# Fitting a minibinder to the helices of a LAGLIDADG protein

This site mixes hydrophobic side chains, which favor burial, with charges and hydroxyls that give up water reluctantly unless offered another partner. A binder must accommodate both. The target is a homing endonuclease LAGLIDADG domain-containing protein from Bacteria candidate phyla, and the binder has 71 residues. All structures and outcomes here are computed predictions, and none comes from an assay.

Target sequence: MLDPNYIVGFVDGEGCFSITINKNGDALAEVRLLFEIELREDDEAILQQIKDVLGCGKIYHLNYQRYDKWRPHVKYKVSNLSDIAGKVIPFFQRYPLQAKKIWQFEKFCTVATMMARKEHLTSEGVAKIKWIRQRDSLDALDTHVQWGAIETT

Starting binder: MKISPEAFRELRRAVRAIVRRGGTYRDVYDAVDAIAEKHGYEDEWYKVILLALYLFRKFKREKRLEEEAAQ

Folding the sequences together gives this model.
């Protein structure tokens, strides 16, 4: 089985923790969480090993158009909330990300917690999730100004 | 949203204690729930949790550096 710390390093570089909000006509917008890794096709073996360790997800083969410029890719994807909350998130909470994906993951976990509480099933909850997604860095938190001033000790 | 100085001090103290005892993300979420309820931030707890996660990451880094310096 692949070393968990290798997976963390790989996901820090190649992984994506996405929060999507899809308009649904007059109905409440649909919130989804997505964990993905997309690589060139010749890298499929590493994705299978990651899938085996996490115990969830599916691997898809993608072929981009333009016949003379085919670029075959492979994508590992977890989109089921049960698997995200029960397998993906616990893994990276036990083996923490070390670099640029930390913030992305923390927003992802916060939204997963809200969804476990069914907060995504209200327009107010969707608005809160939109706010979270729009925070591109810690510096963009509304409260960072307030707690920065308070923490001058 | 503006977090009160009292709530912030409580949050900071709680998160530091969690880090010192080797606690988890779940402990941080539980602490935020309690603090948000106590200080009336239930509707904005998601902002409080992001602040708490920042503190958690900060204090874990500080602890690691202290341990490395002690050799």
């Amino acid at each position: 089985m692949l070393d968990p710390n290798y997976i963390v390093g790989f996901v820090d570089g190649e992984g994506c923790f996405s929060i999507t909000i899809n308009k649904n006509g007059d109905a409440l917008a649909e919130v989804r969480l997505l964990f993905e890794i997309e690589l060139r096709e010749d890298d499929e073996a590493i994705l299978q090993q990651i899938k085996d360790v996490l115990g969830c997800g599916k691997i898809y083969h993608l072929n981009y158009q333009r016949y003379d410029k085919w670029r075959p890719h492979v994508k590992y994807k977890v989109s089921n909330l049960s698997d995200i909350a029960g397998k993906v998130i616990p893994f990276f909470q036990r083996y923490p990300l070390q670099a640029k994906k930390i913030w992305q993951f923390e927003k992802f976990c916060t939204v997963a917690t809200m969804m476990a509480r069914k907060e995504h099933l209200t327009s107010e909850g969707v608005a809160k999730i939109k706010w979270i997604r729009q925070r591109d860095s810690l510096d963009a938190l509304d409260t960072h100004v307030q707690w920065g001033a308070i923490e001058t000790t | 949203m503006k977090i009160s100085p009292e709530a912030f001090r409580e949050l900071r103290r709680a998160v530091r204690a969690i880090v010192r005892r080797g606690g988890t993300y779940r402990d941080v979420y539980d602490a935020v729930d309690a603090i948000a309820e106590k200080h009336g931030y239930e509707d904005e707890w998601y902002k409080v949790i992001l602040l708490a996660l920042y503190l958690f990451r900060k204090f874990k880094r500080e602890k690691r550096l202290e341990e490395e310096a002690a050799q």

Each candidate is built on the running best, initially the starting binder.

## The middle of the third helix

We begin with leucine 50 to asparagine, where the leucine rests against target Trp103 and Leu141. Introducing it is predicted to lower binding. No reliable pose emerges, probably because a polar amide is costly to bury among hydrophobic neighbors.

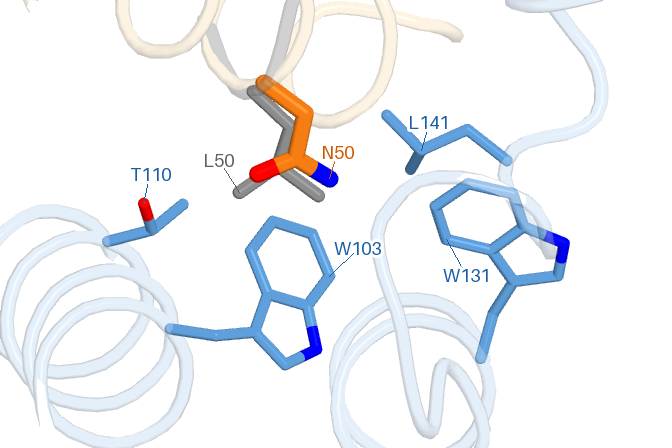
Leucine 50 (gray) to asparagine (orange), overlaid on the earlier pose, with target Trp103, Thr110, Trp131 and Leu141 in blue. The close-ups each come from a single predicted structure, whose polar contacts are dashed; some don't hold up in repeat predictions, and the text doesn't count them.

Next, leucine 50 to tryptophan is paired with leucine 53 to tyrosine, whose original side chain lies against target Glu106. According to the prediction, the pair makes the binder worse at holding the target. Its placement becomes uncertain. Crowding is plausible, but neither ring can be singled out.

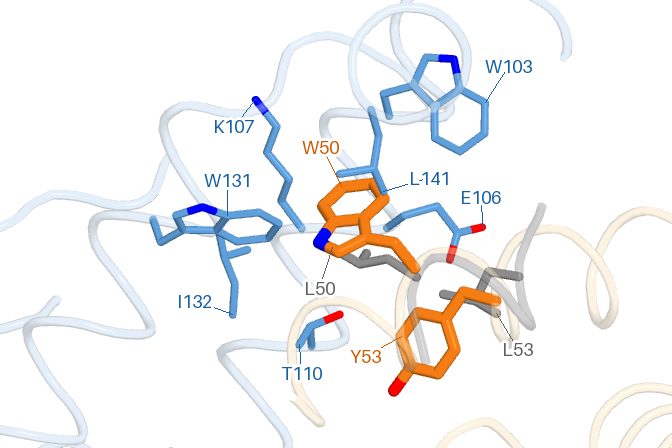
Leucine 50 to tryptophan and leucine 53 to tyrosine, with target Trp103, Glu106 and Leu141.

## The second helix and the contact with target Trp131

Tyrosine 29 to glutamate replaces a ring that only grazes target Gln93, Cys109, Thr110 and Thr113. What it produces is tighter predicted binding, and it joins the running best. Glu29 hydrogen-bonds to target Thr113, and the binder shifts, bringing its Leu50 against target Lys107. Binder Trp45 loses its hydrogen bond to target Glu119, and binder Leu51 leaves target Trp147. A directed polar contact seems to suit this spot better than a loosely held ring.

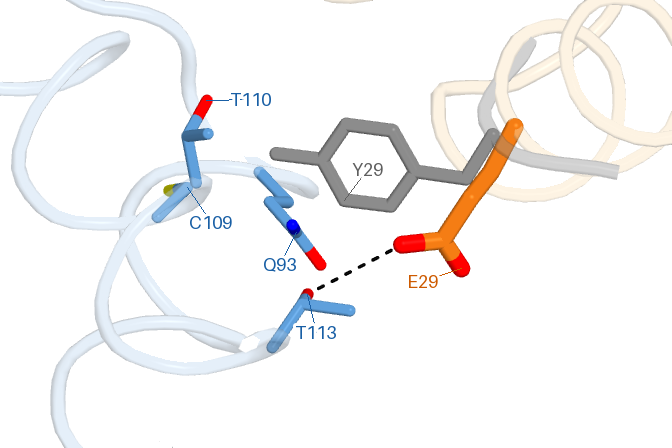
Tyrosine 29 to glutamate, with target Gln93, Cys109, Thr110 and Thr113.

Lysine 47 to methionine alters a side chain lying against target Trp131. This candidate behaves in the model as a compromised binder, with no dependable pose. Lysine may offer the indole something methionine cannot, a positive charge beyond its hydrocarbon stem.

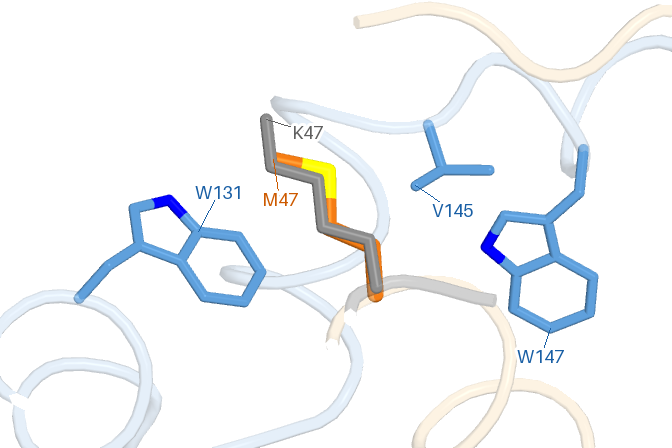
Lysine 47 to methionine, with target Trp131, Val145 and Trp147.

Aspartate 33 to glutamate comes with lysine 60 to leucine. The aspartate forms a salt bridge with target Arg117, while the lysine brushes target Pro96. Introducing both is expected to lower binding. The pose is unresolved, and either a mispositioned carboxylate or the lost lysine could be responsible.

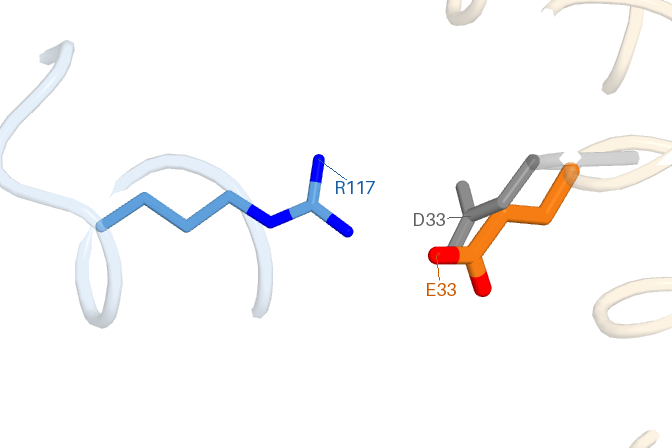
Aspartate 33 to glutamate, with target Arg117.

Tyrosine 25 to arginine exchanges a ring resting on target Gln93 for a flexible cation. The prediction makes this binder worse at holding the target. Arg25 forms a salt bridge with target Glu106, but binder Glu29 loses its bond to target Thr113, apparently an unfavorable trade.

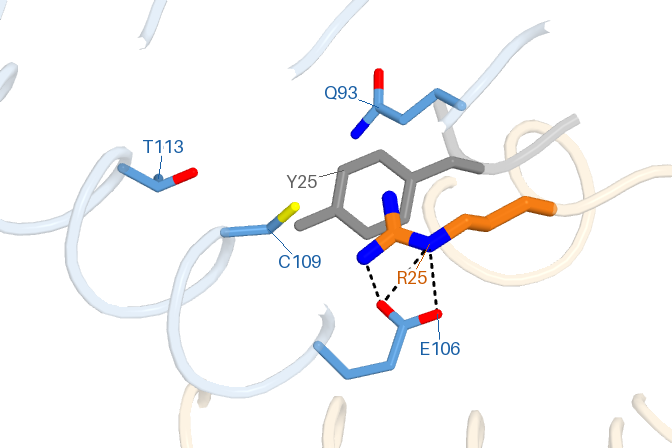
Tyrosine 25 to arginine, with target Gln93, Glu106, Cys109 and Thr113.

## Along the third helix

Tyrosine 54 to threonine is combined with arginine 57 to aspartate. The tyrosine skims target Glu106, Leu141 and Asp142, while the arginine lies on target Ile102 and pairs with Glu106. The result is much weaker computed binding, with no trustworthy pose. Repulsion between the new aspartate and target Glu106 is a likely contributor, though the substitutions are not separated.

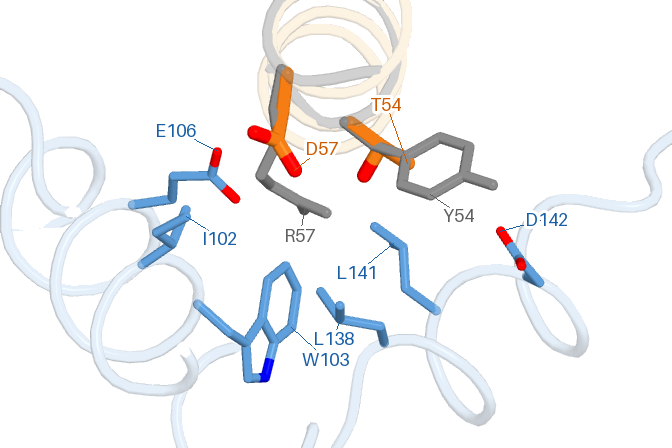
Tyrosine 54 to threonine and arginine 57 to aspartate, overlaid on the earlier pose, with target Ile102, Glu106 and Leu138.

Lysine 2 to leucine, at a position without a steady partner, accompanies lysine 47 to tyrosine, beside target Trp131. This candidate is modelled as a severely compromised binder. It has no settled placement, and the pair alone cannot tell us which lysine matters.

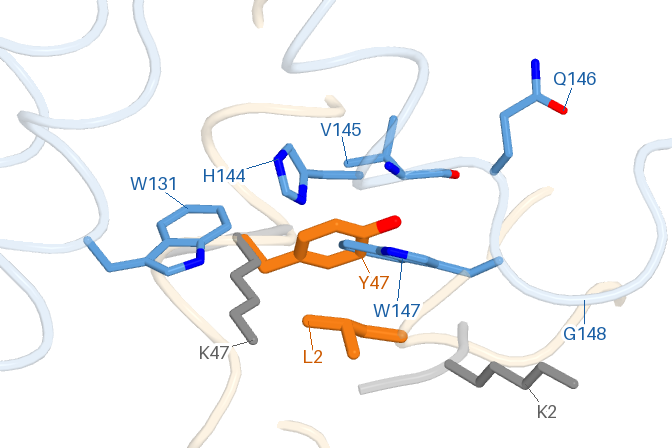
Lysine 2 to leucine and lysine 47 to tyrosine, overlaid on the earlier pose, with target Trp131, His144 and Trp147.

Leucine 53 to isoleucine moves the branch point of a side chain touching target Glu106. Introducing it is predicted to lower binding sharply. No convincing pose remains. Branching next to the backbone may suit this helical position poorly or spoil its reach.

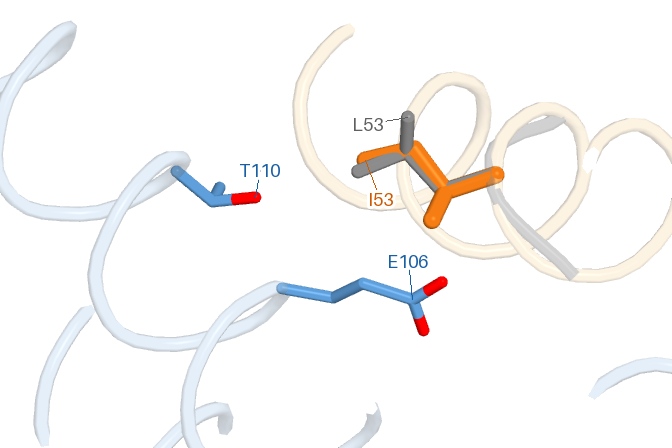
Leucine 53 to isoleucine, overlaid on the earlier pose, with target Glu106 and Thr110.

Lysine 47 to phenylalanine revisits the contact with target Trp131. According to the prediction, it makes the binder far worse at holding the target, and the pose is again uncertain. Every uncharged replacement tried here accompanies a loss, suggesting that lysine's charge, and perhaps its flexibility, matters.

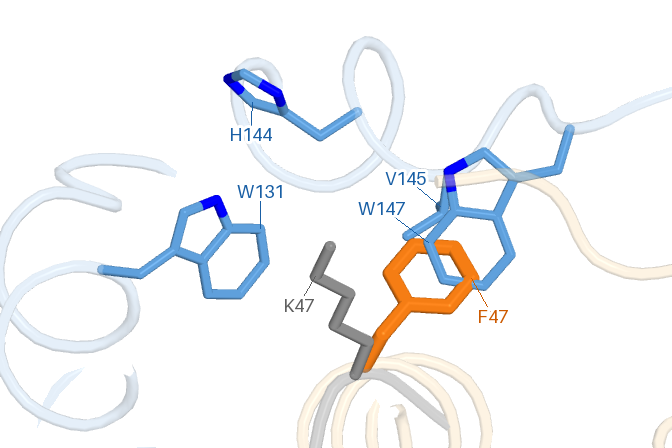
Lysine 47 to phenylalanine, overlaid on the earlier pose, with target Trp131, His144, Val145 and Trp147.

## The binder's amino terminus and the patch around target Glu106

Proline 5 to lysine comes with leucine 53 to phenylalanine. The proline has no consistent contact, and the leucine meets target Glu106. What the pair produces is tighter predicted binding, so both are carried forward. Lys5 grazes target Trp147 and Gly148, and Phe53 stays against Glu106. In the shifted pose, binder Tyr25 both leans on and hydrogen-bonds to that glutamate, while binder Glu29 loses its bond to target Thr113. Better enclosure of the glutamate may explain the gain, but neither substitution can claim it alone.

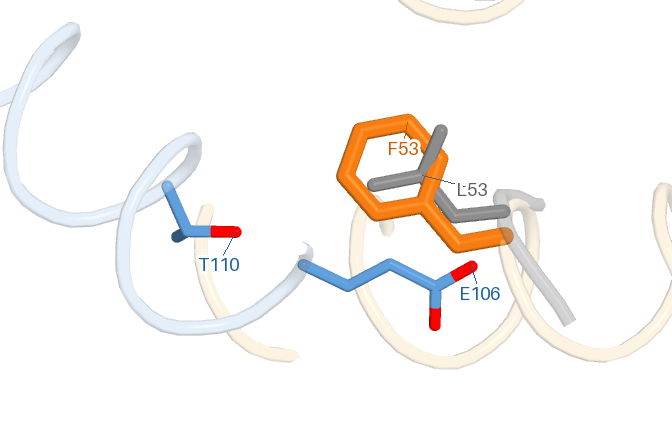
Leucine 53 to phenylalanine, with target Glu106 and Thr110.

Tyrosine 25 to arginine now replaces a ring that touches target Gln93 and Glu106 and hydrogen-bonds to the latter. The candidate behaves as a poorer binder in the model. Arg25 keeps the Gln93 contact and pairs with Glu106, but binder Arg57 no longer lies against that glutamate. The arginines may be competing for it.

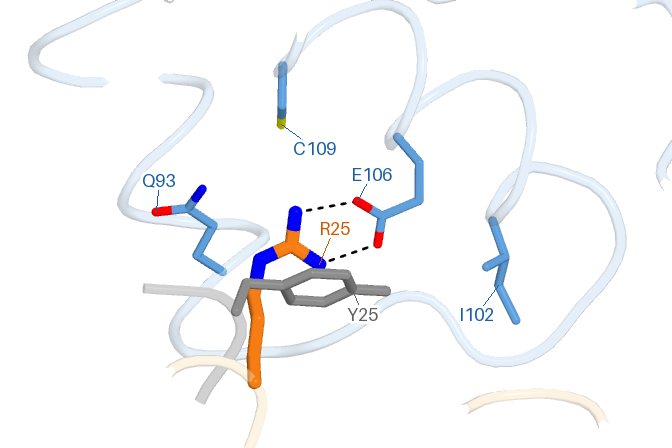
Tyrosine 25 to arginine, with target Gln93, Ile102, Glu106 and Cys109.

Methionine 1 to tyrosine changes a terminus with no lasting target contact. Introducing it is expected to lower binding greatly. Tyr1 settles on target Trp131 and Leu141, and the binder moves. Its third helix rearranges its contacts, and its Tyr25 loses hold of target Glu106. The added ring seems to draw the binder out of a better arrangement.

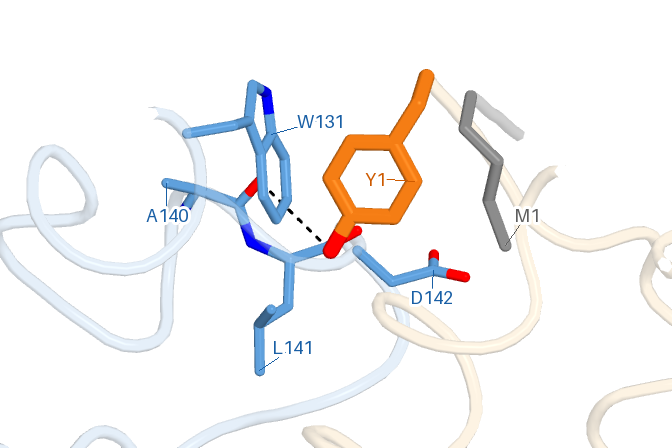
Methionine 1 to tyrosine, with the old binder overlaid on the new pose, beside target Trp131 and Leu141.

## Around target Thr110 and Thr113

Isoleucine 49 to valine trims one carbon from a side chain resting on target Thr110. This produces much tighter computed binding and becomes the running best. Val49 keeps the contact, and binder Glu29 regains its hydrogen bond to target Thr113. The smaller residue probably lets the helices seat more comfortably.

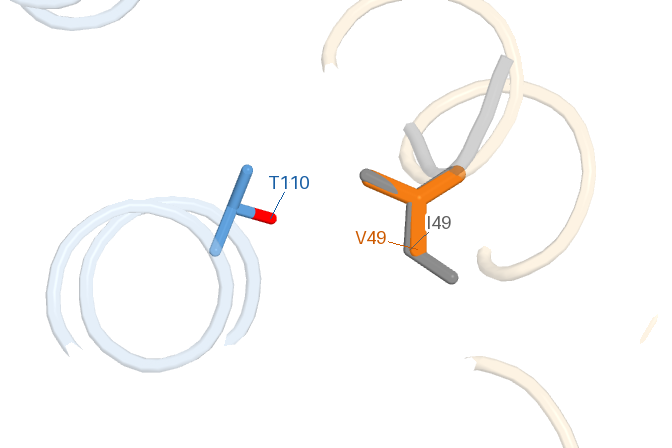
Isoleucine 49 to valine, with target Thr110.

On this background, tyrosine 25 to arginine removes a ring nestled against target Gln93, Phe105 and Glu106, along with its hydrogen bond to Glu106. The candidate is modelled as a badly compromised binder. Arg25 pairs with the glutamate, but the pose shifts, and binder Glu29 and Val49 lose their holds on target Thr113 and Thr110. The tyrosine appears to help position both helices.

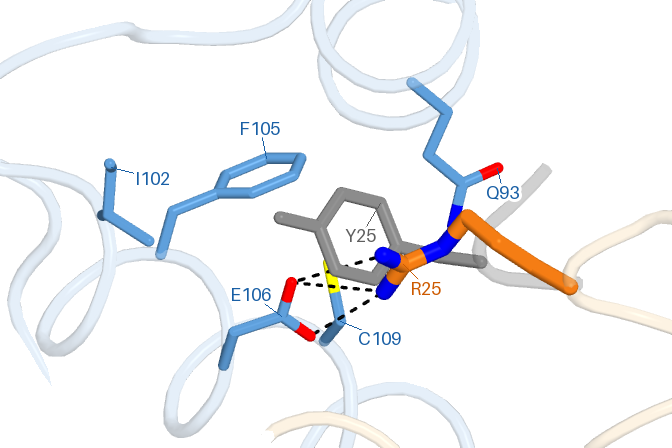
Tyrosine 25 to arginine, with target Gln93, Phe105 and Glu106.

Tyrosine 25 to arginine, removing those same contacts, is then paired with glutamate 37 to lysine, at a position with no steady partner. Introducing both is predicted to lower binding steeply. The salt bridge to target Glu106 forms and the Gln93 contact survives, but Lys37 finds no stable partner. The shifted binder loses the same threonine contacts, plus the bridge from its Asp33 to target Arg117. Added positive charge apparently cannot make up for the ring.

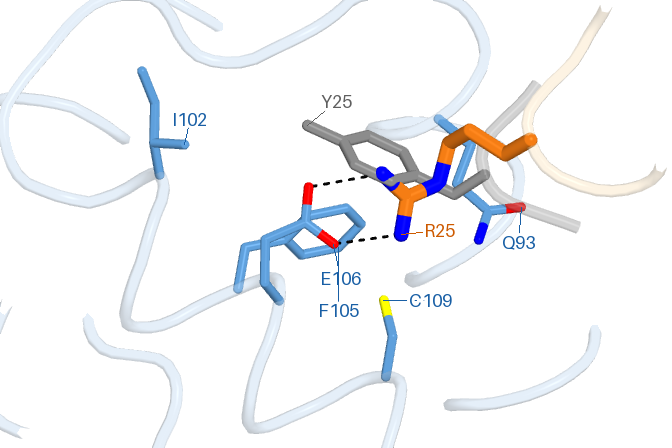
Tyrosine 25 to arginine, with target Gln93, Ile102, Phe105 and Glu106.

Glutamate 29 to aspartate shortens the side chain that hydrogen-bonds to target Thr113. According to the prediction, it makes the binder far worse at holding the target. Asp29 only brushes the threonine. With charge unchanged, lost reach is the likely cause.

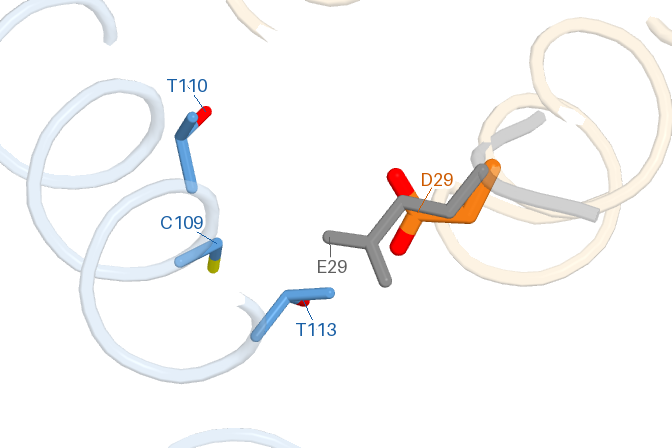
Glutamate 29 to aspartate, with target Cys109, Thr110 and Thr113.

## The whole interface

The best design overall combines proline 5 to lysine, tyrosine 29 to glutamate, isoleucine 49 to valine and leucine 53 to phenylalanine. It is predicted to bind far better than the start, with a confidently modelled interface.

Final binder: MKISKEAFRELRRAVRAIVRRGGTYRDVEDAVDAIAEKHGYEDEWYKVVLLAFYLFRKFKREKRLEEEAAQ

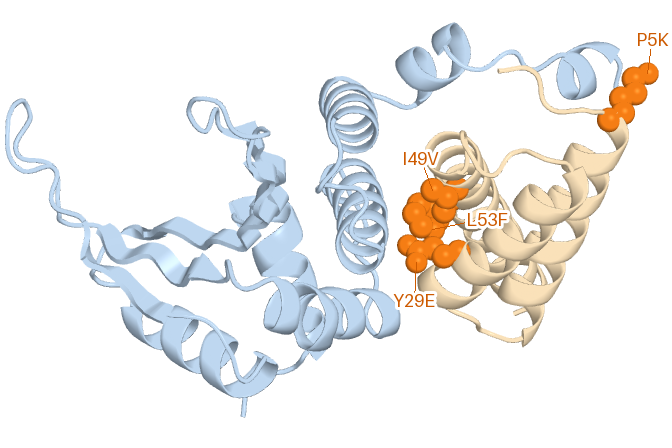
The final complex, with the target pale blue, the binder pale orange and the substituted side chains as orange spheres.

The predictions favor a largely hydrophobic third helix. Binder Trp45 and Tyr46, never varied, cover the region around target Met114 and Ile132, while binder Leu50 lies between target Trp103 and Leu141. Position 49 prefers valine to isoleucine, position 53 accepts leucine or phenylalanine, and position 47 favors lysine against target Trp131.

Around this core, the models favor precisely placed polar groups: binder Tyr25 and Arg57 at target Glu106, and a glutamate at 29 long enough to reach target Thr113. Binder Asp33 and Asp43 supply salt bridges to target Arg117 and Lys128.

The predictions argue against arginine at 25, aspartate at 29, hydrophobic replacements at 47, asparagine at 50, isoleucine at 53 and tyrosine at 1. Here, an extra salt bridge or aromatic contact can cost more than it brings when it displaces well-fitted neighbors.